# Shaping a minibinder against an AraC-like DNA-binding protein

The target is an AraC-like DNA-binding protein from *Chryseobacterium rhizosphaerae*, possibly a single domain of it.

Target sequence: MAYTEKIIEQIKQGTVDIPVNGIDELRKPFKISLSKFKRDFKRETGTTARDYLIVKKIELARRFKVEDLVLTISEVVLKIGWDLSERQFANLFREKYGLTFGGKAI

Starting binder, 68 residues: SNVEWALFFKTEKIVENGGFSDKDLEKLRRLVRENKMTRESVEAVYKALEKLDPRLGIFKKPVLEAVN

This is the structural model for those sequences.
């Protein structure tokens, strides 16, 4: 199994626990340079590891919203382990789904 | 508001389950009527759904008929 597939699995299983700002640390146990990691990950997935994790966290936020329609941004960022700003969350969520987290149209 | 997400998720679930029946459509229409959703809100929901999968827009016209 390629090391990139193992990292992808780690992201999927640890979406909450992996900080966006710490995503590159996942390469270290495999003794892969940062440059090689960025190239390999992009080649295998079509995106950066940072953006891949962001998408997984945003998808998780949507799943929490299905379960709790009154869930707020300040609550969901805690549930998904979001280490970026709430403004970044709001913008990325709206960009992906076409509605704000509170349900307003674009 | 949260009613837009309710319509969004319910439409998505119906299509995910592979069904389009008069009963399924009536569930969506009832949601729109009971929450007094505006035309603009319903259109925004289906625009957002179509962004994810164009086939999710098949309910748009019949659901808009339930708007006052």
């Amino acid at each position: 199994m390629a090391y990139t597939e193992k990292i992808i699995e780690q992201i999927k299983q640890g979406t909450v626990d992996i900080p966006v700002n710490g995503i590159d640390e996942l390469r270290k146990p495999f003794k892969i340079s940062l440059s090689k990691f960025k190239r390999d990950f992009k080649r295998e997935t079509g995106t950066t590891a940072r953006d891949y994790l962001i998408v997984k966290k945003i998808e998780l936020a949507r799943r929490f919203k299905v379960e709790d329609l009154v869930l707020t941004i300040s609550e969901v960022v805690l549930k998904i382990g979001w280490d970026l700003s709430e403004r970044q969350f709001a913008n990325l969520f709206r960009e992906k789904y076409g509605l704000t987290f509170g349900g307003k149209a674009i | 508001s949260n009613v837009e997400w309710a319509l969004f998720f319910k439409t998505e679930k119906i299509v995910e389950n592979g069904g389009f029946s008069d009963k399924d459509l009536e569930k969506l229409r009832r949601l729109v009527r009971e929450n007094k959703m505006t035309r603009e809100s319903v259109e925004a929901v289906y625009k957002a759904l179509e962004k994810l999968d164009p086939r999710l827009g098949i309910f748009k016209k019949p659901v808009l008929e339930a708007v006052n």

The site spanned a helical stretch of the target bearing Arg62, Lys65 and Val66, the loop residues Leu69 and Val70, another helical stretch from Phe93 to Tyr97, and a loop from Gly98 to Ala105. The binder met it mainly through helices 1 and 3. All structures, and the effects of every edit, were inferred by computer prediction rather than measured.

## The aromatic face of helix 1 and its surroundings

Round 1 changed the binder's Trp5 to Met and Phe9 to Thr, which was predicted to make it much worse at holding the target. Trp5 had rested against the target's Lys65, Phe93, Tyr97 and Leu99 and hydrogen-bonded to the backbone of Thr100 and Phe101. Phe9 had covered Arg62, Lys65, Val66 and Leu69. Without these rings no reliable pose emerged, though neither edit could be blamed individually.

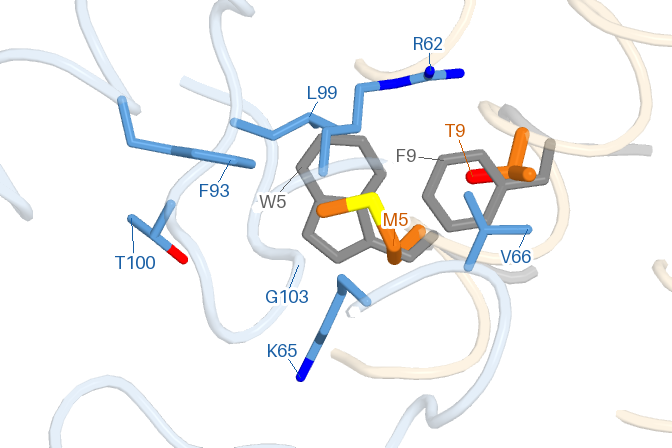
Trp5 to Met and Phe9 to Thr near the target's Lys65, Val66, Phe93 and Leu99, with old side chains gray, new ones orange and target residues blue. The close-ups each come from a single predicted structure, whose polar contacts are dashed; the text goes by what most predictions agree on, which may be fewer bonds.

In round 2, Phe8 to Tyr in the binder made predicted binding essentially no different. Either ring only grazed the target's Arg62, Tyr97 and Leu99, and the added hydroxyl found no evident partner.

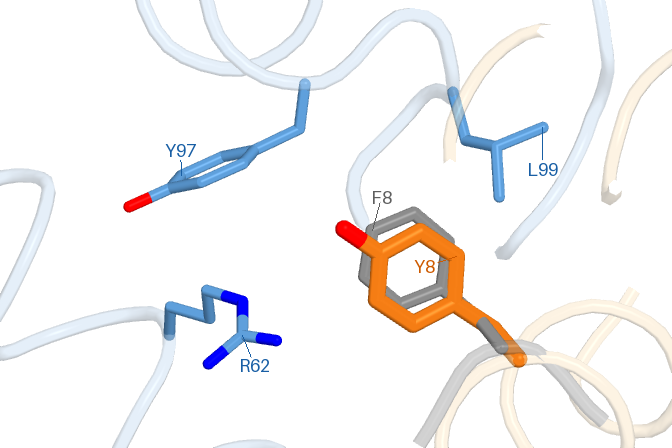
Phe8 to Tyr beside the target's Arg62, Tyr97 and Leu99.

In round 3, Phe9 to Trp, placed in the current lead, shifted modelled binding unfavorably. The variant had no dependable pose. The larger indole may have fitted poorly where the phenyl ring had lain across the target's Arg62, Lys65, Val66 and Leu69.

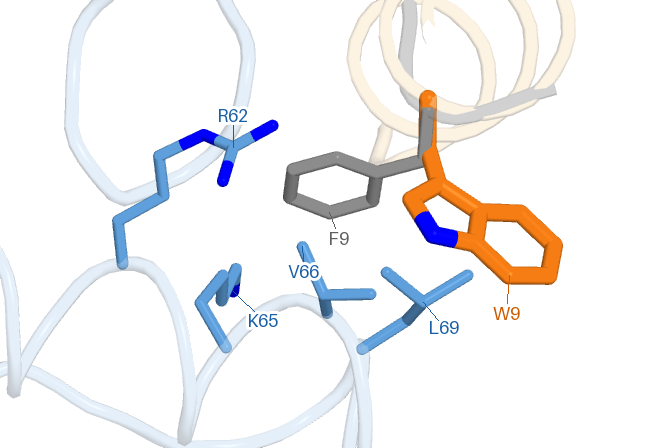
Phe9 to Trp against the target's Arg62, Lys65, Val66 and Leu69.

## The rim of the interface

Round 4 changed Lys51 to Gln in helix 3, leaving the binder, by prediction, about as good at holding the target. Both side chains merely brushed the target's Glu95, Lys96 and Gly98, so the positive charge apparently contributed little.

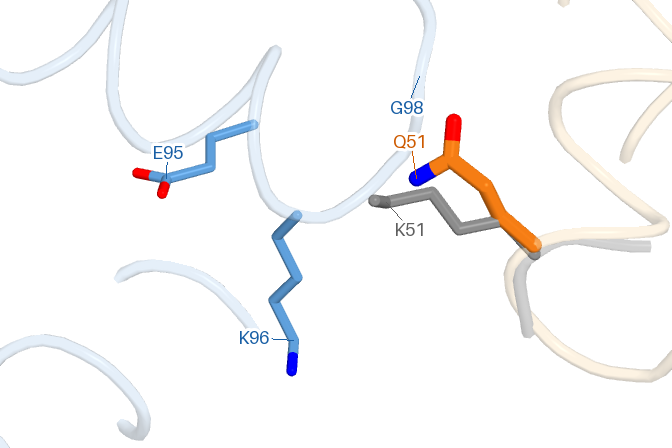
Lys51 to Gln near the target's Glu95, Lys96 and Gly98.

Round 5 combined Glu4 to Leu, Phe8 to Gln and Phe9 to Gln in the binder, and computed binding became weaker. Glu4 had touched the target's Gly103, but the variant's placement was too uncertain to assign new contacts. Trading aromatic rings for polar amides plausibly cost nonpolar packing, although the edits were not separated.

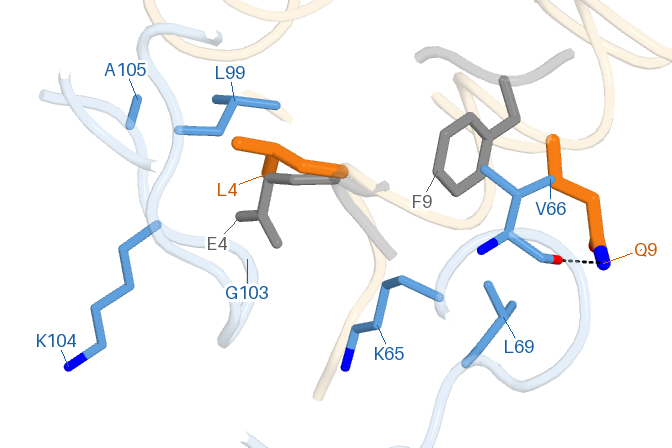
Phe9 to Gln and Glu4 to Leu, with the target's Val66, Leu69, Leu99 and Gly103.

In round 6, Glu12 to Asp in helix 1 shifted predicted binding sharply for the worse. Glu12 had formed a salt bridge with the target's Arg62, and the variant yielded no trustworthy pose. Asp keeps the charge but is one methylene shorter, which may have mattered in this particular design.

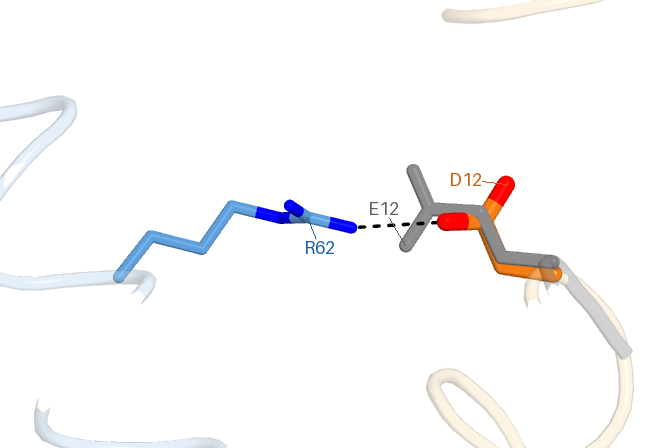
Glu12 to Asp beside the target's Arg62.

## Facing the target's terminal loop

Round 7 brought Glu4 to Thr, Phe8 to Asp and Ala48 to Tyr, and the prediction showed a binder far worse at holding the target. No convincing pose remained. Ala48, in helix 3, had sat against the target's Gly98 and Leu99, where a tyrosine might not fit, but the helix 1 edits could also have been responsible.

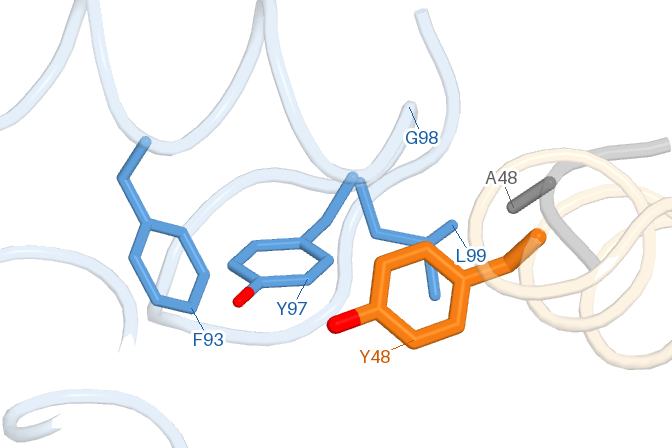
Ala48 to Tyr, laid onto the earlier design's pose, near the target's Phe93, Tyr97, Gly98 and Leu99.

In round 8, Glu4 to Leu alone made predicted binding stronger. Where the binder's Glu4 had met only the target's Gly103, leucine nestled against Leu99, Gly103, Lys104 and Ala105. This added nonpolar contact apparently outweighed the loss of a backbone hydrogen bond between the binder's Ser1 and the target's Gly102. The variant became the current lead, and it suggested that round 5 had suffered from its glutamines.

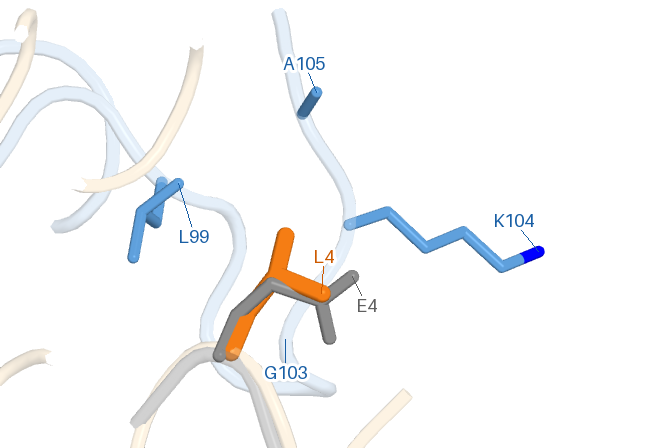
Glu4 to Leu against the target's Leu99, Gly103, Lys104 and Ala105.

Round 9 placed Phe8 to Tyr in this new lead, where it shifted computed binding favorably and was kept. The ring still only skimmed the target's Arg62, Tyr97 and Leu99, while the binder's Trp5 lost its packing against Tyr97. The contacts did not explain why a previously neutral edit now helped.

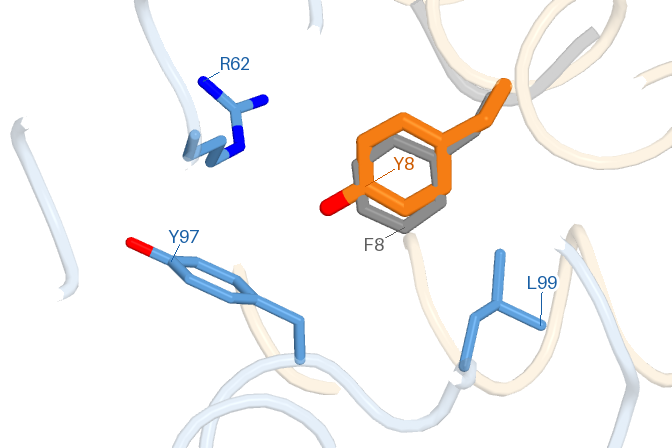
Phe8 to Tyr alongside the target's Arg62, Tyr97 and Leu99.

## Along helix 1 and behind the interface

Round 10 paired Ala6 to Lys with Glu12 to Asp, making the binder better at holding the target in the prediction. Both were carried forward. Lys6 lay against the target's Leu69, which alanine had scarcely reached, presumably using the nonpolar stem of its side chain. Asp12 kept the salt bridge to Arg62, and the binder's Tyr8 settled onto Leu99. Neither edit could claim the gain alone, but Asp could evidently reach Arg62 here, so its cost in round 6 seemed to depend on the surrounding sequence.

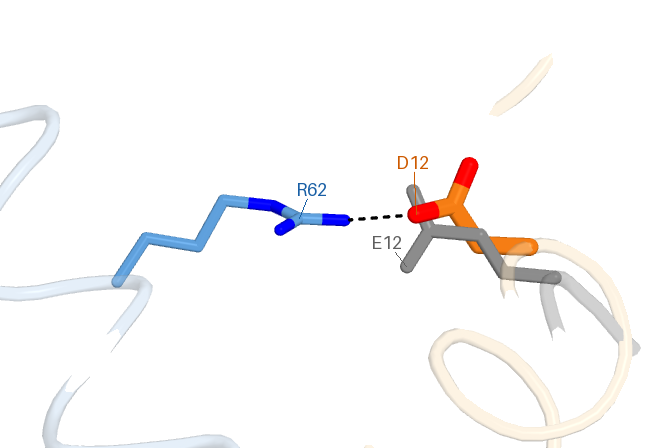
Glu12 to Asp next to the target's Arg62.

In round 11, the binder's Val3 to Ala left modelled binding about the same and was not kept. Neither residue had a lasting contact with the target. The neighboring Asn2 lost its hydrogen bond to the backbone of the target's Leu69, at no clear cost.

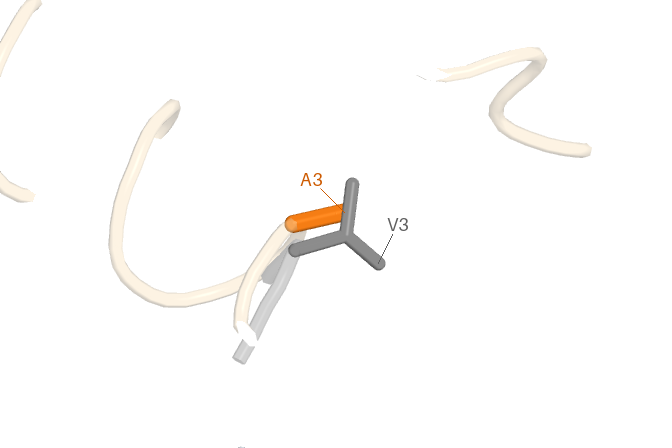
Val3 to Ala, with no target residue close enough to be drawn.

Round 12 put Phe20 to Tyr in a binder loop together with Asp22 to Glu and Arg29 to Ile in helix 2. Predicted binding shifted favorably, and all three joined the current lead. None of these positions held a steady contact with the target before or after, but the binder's Lys51 gained a hydrogen bond to the backbone of the target's Glu95. A subtle adjustment of the binder's fold was one possible explanation.

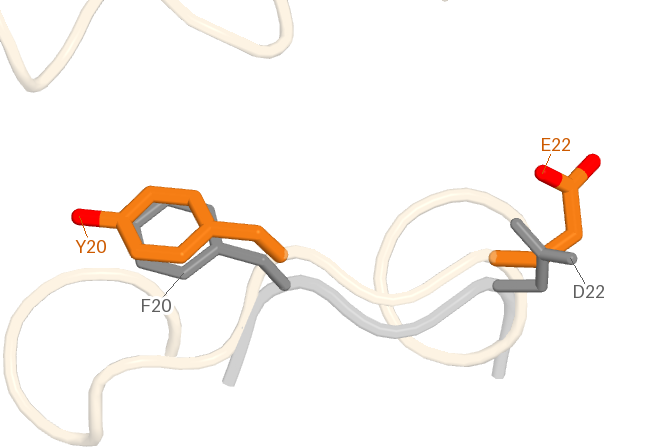
Phe20 to Tyr and Asp22 to Glu, with no target residue near enough to show.

## Around the target's Arg62 and Leu69

According to the prediction, round 13's Lys6 to His and Asp12 to Tyr made the binder much worse at holding the target. His6 still lay against the target's Leu69, whereas Tyr12 hardly reached Arg62. The lost salt bridge was the likelier cause, though the histidine was not tested alone.

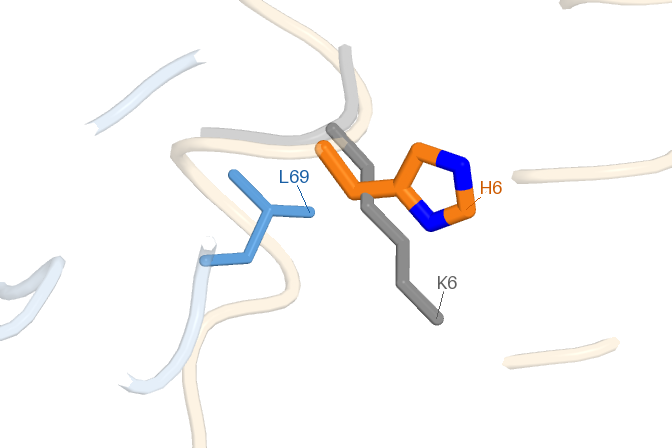
Lys6 to His beside the target's Leu69.

In round 14, Leu52 to Lys in helix 3 made computed binding far weaker. Leucine had rested on the ring of the target's Tyr97. Lysine gave up that contact and brought a positive charge close to Arg62, probably adding repulsion to the loss of packing.

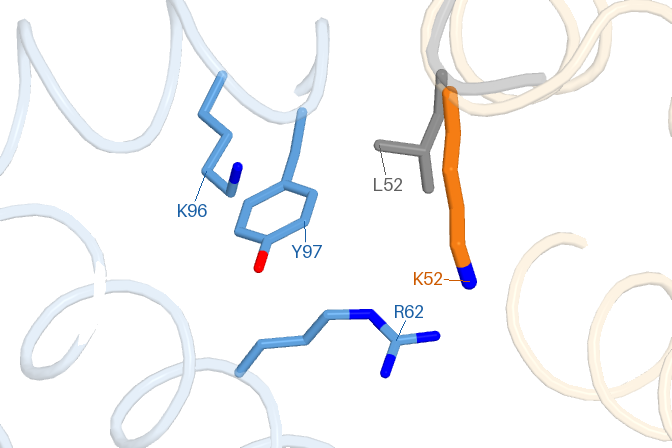
Leu52 to Lys near the target's Arg62, Lys96 and Tyr97.

Round 15 placed Asn2 to Leu and Asp12 to Glu in the current lead, shifting predicted binding unfavorably. Leu2 touched the target's Leu69 and Val70 but could not replace asparagine's hydrogen bonds to Lys65 and the Leu69 backbone. Glu12 retained the Arg62 salt bridge, so the missing hydrogen bonds were a reasonable suspect, though unproven.

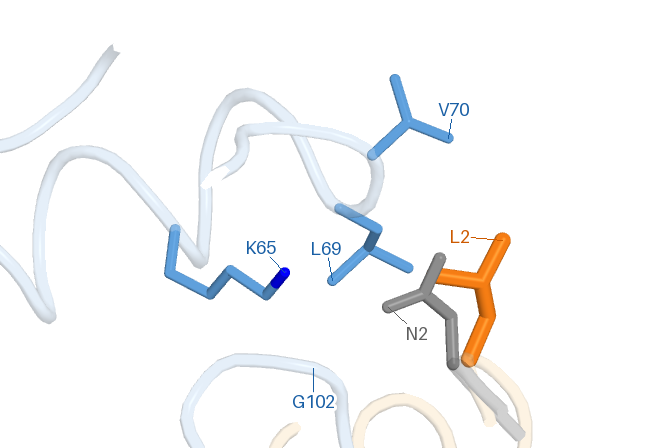
Asn2 to Leu among the target's Lys65, Leu69, Val70 and Gly102.

## The patch around the target's Val66

Round 16 changed Asn2 to Gly and Phe9 to Met, and the binder was predicted to be far worse at holding the target. Glycine surrendered all of asparagine's steady contacts. Methionine kept the target's Val66 but no longer covered Arg62, Lys65 or Leu69. Either loss could have contributed.

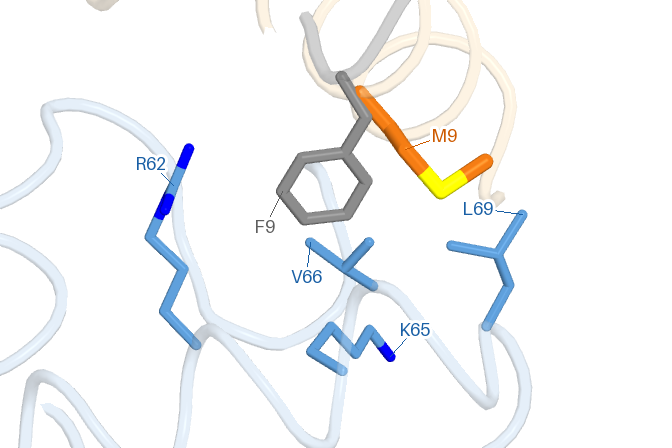
Phe9 to Met facing the target's Arg62, Lys65, Val66 and Leu69.

In round 17, the binder's Phe9 to Leu by itself made modelled binding much weaker. Like methionine, leucine packed only against the target's Val66. Hydrophobicity alone thus seemed insufficient: a flat phenyl ring could also span Leu69 and the aliphatic stems of Arg62 and Lys65.

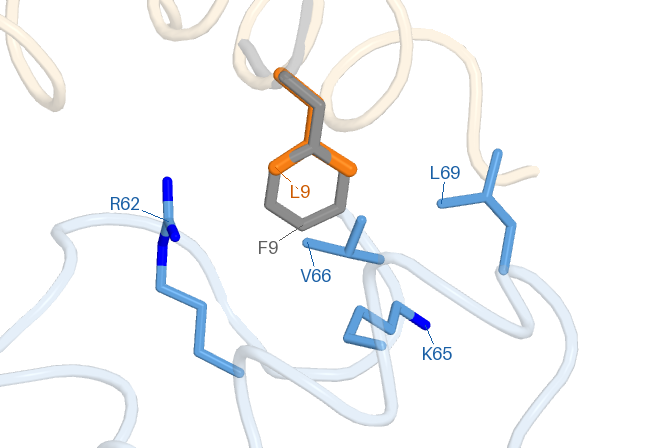
Phe9 to Leu facing the target's Arg62, Lys65, Val66 and Leu69.

Round 18 combined Asn2 to Glu, Tyr8 to Lys and Phe9 to Leu in the current lead, with a large unfavorable shift in predicted binding. No credible pose was found. The binder residues that had hydrogen-bonded to the target's Lys65, rested on Leu99 and covered Val66 were all replaced. Since Leu9 was already costly alone, the other edits could not be judged.

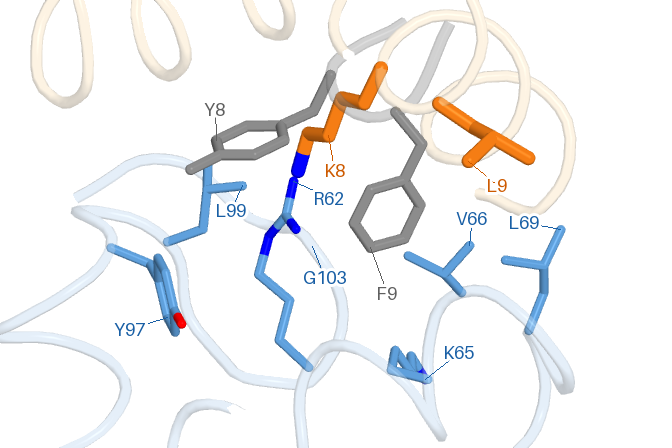
Phe9 to Leu and Tyr8 to Lys, with the target's Arg62, Val66, Tyr97 and Leu99.

## What the target wants from a binder

The best design was the one from round 12, carrying Leu4, Lys6, Tyr8, Asp12, Tyr20, Glu22 and Ile29. Its interface was modelled with confidence, and its predicted binding was far better than the starting binder's.

Final sequence: SNVLWKLYFKTDKIVENGGYSEKDLEKLIRLVRENKMTRESVEAVYKALEKLDPRLGIFKKPVLEAVN

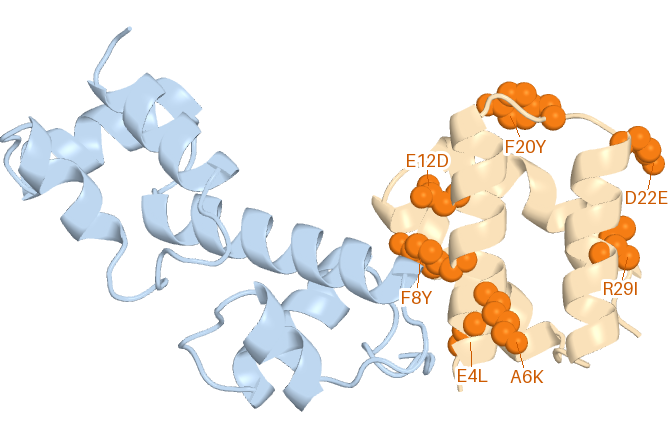
The whole final complex, with the target pale blue, the binder pale orange and side chains that differ from the start as orange spheres.

The predictions favored an aromatic core on binder helix 1. Phe9 covered the target's Val66 patch, and every variant that replaced it fared worse. Trp5 combined packing on Phe93 and Leu99 with backbone hydrogen bonds, although it was never edited alone. Around this core, the models preferred Leu4 against the terminal loop, Tyr8 by Leu99, an acid at position 12 paired with Arg62, and a nonpolar Leu52 on Tyr97. With less direct evidence, they supported a hydrogen-bonding Asn2, a long side chain at position 6 reaching Leu69, and a small Ala48 against Gly98 and Leu99.

They argued against resizing Phe9, removing the acid at position 12, or placing a positive charge near the target's Arg62. Conservative edits, such as Glu to Asp or Phe to Tyr, were best judged afresh in each new lead.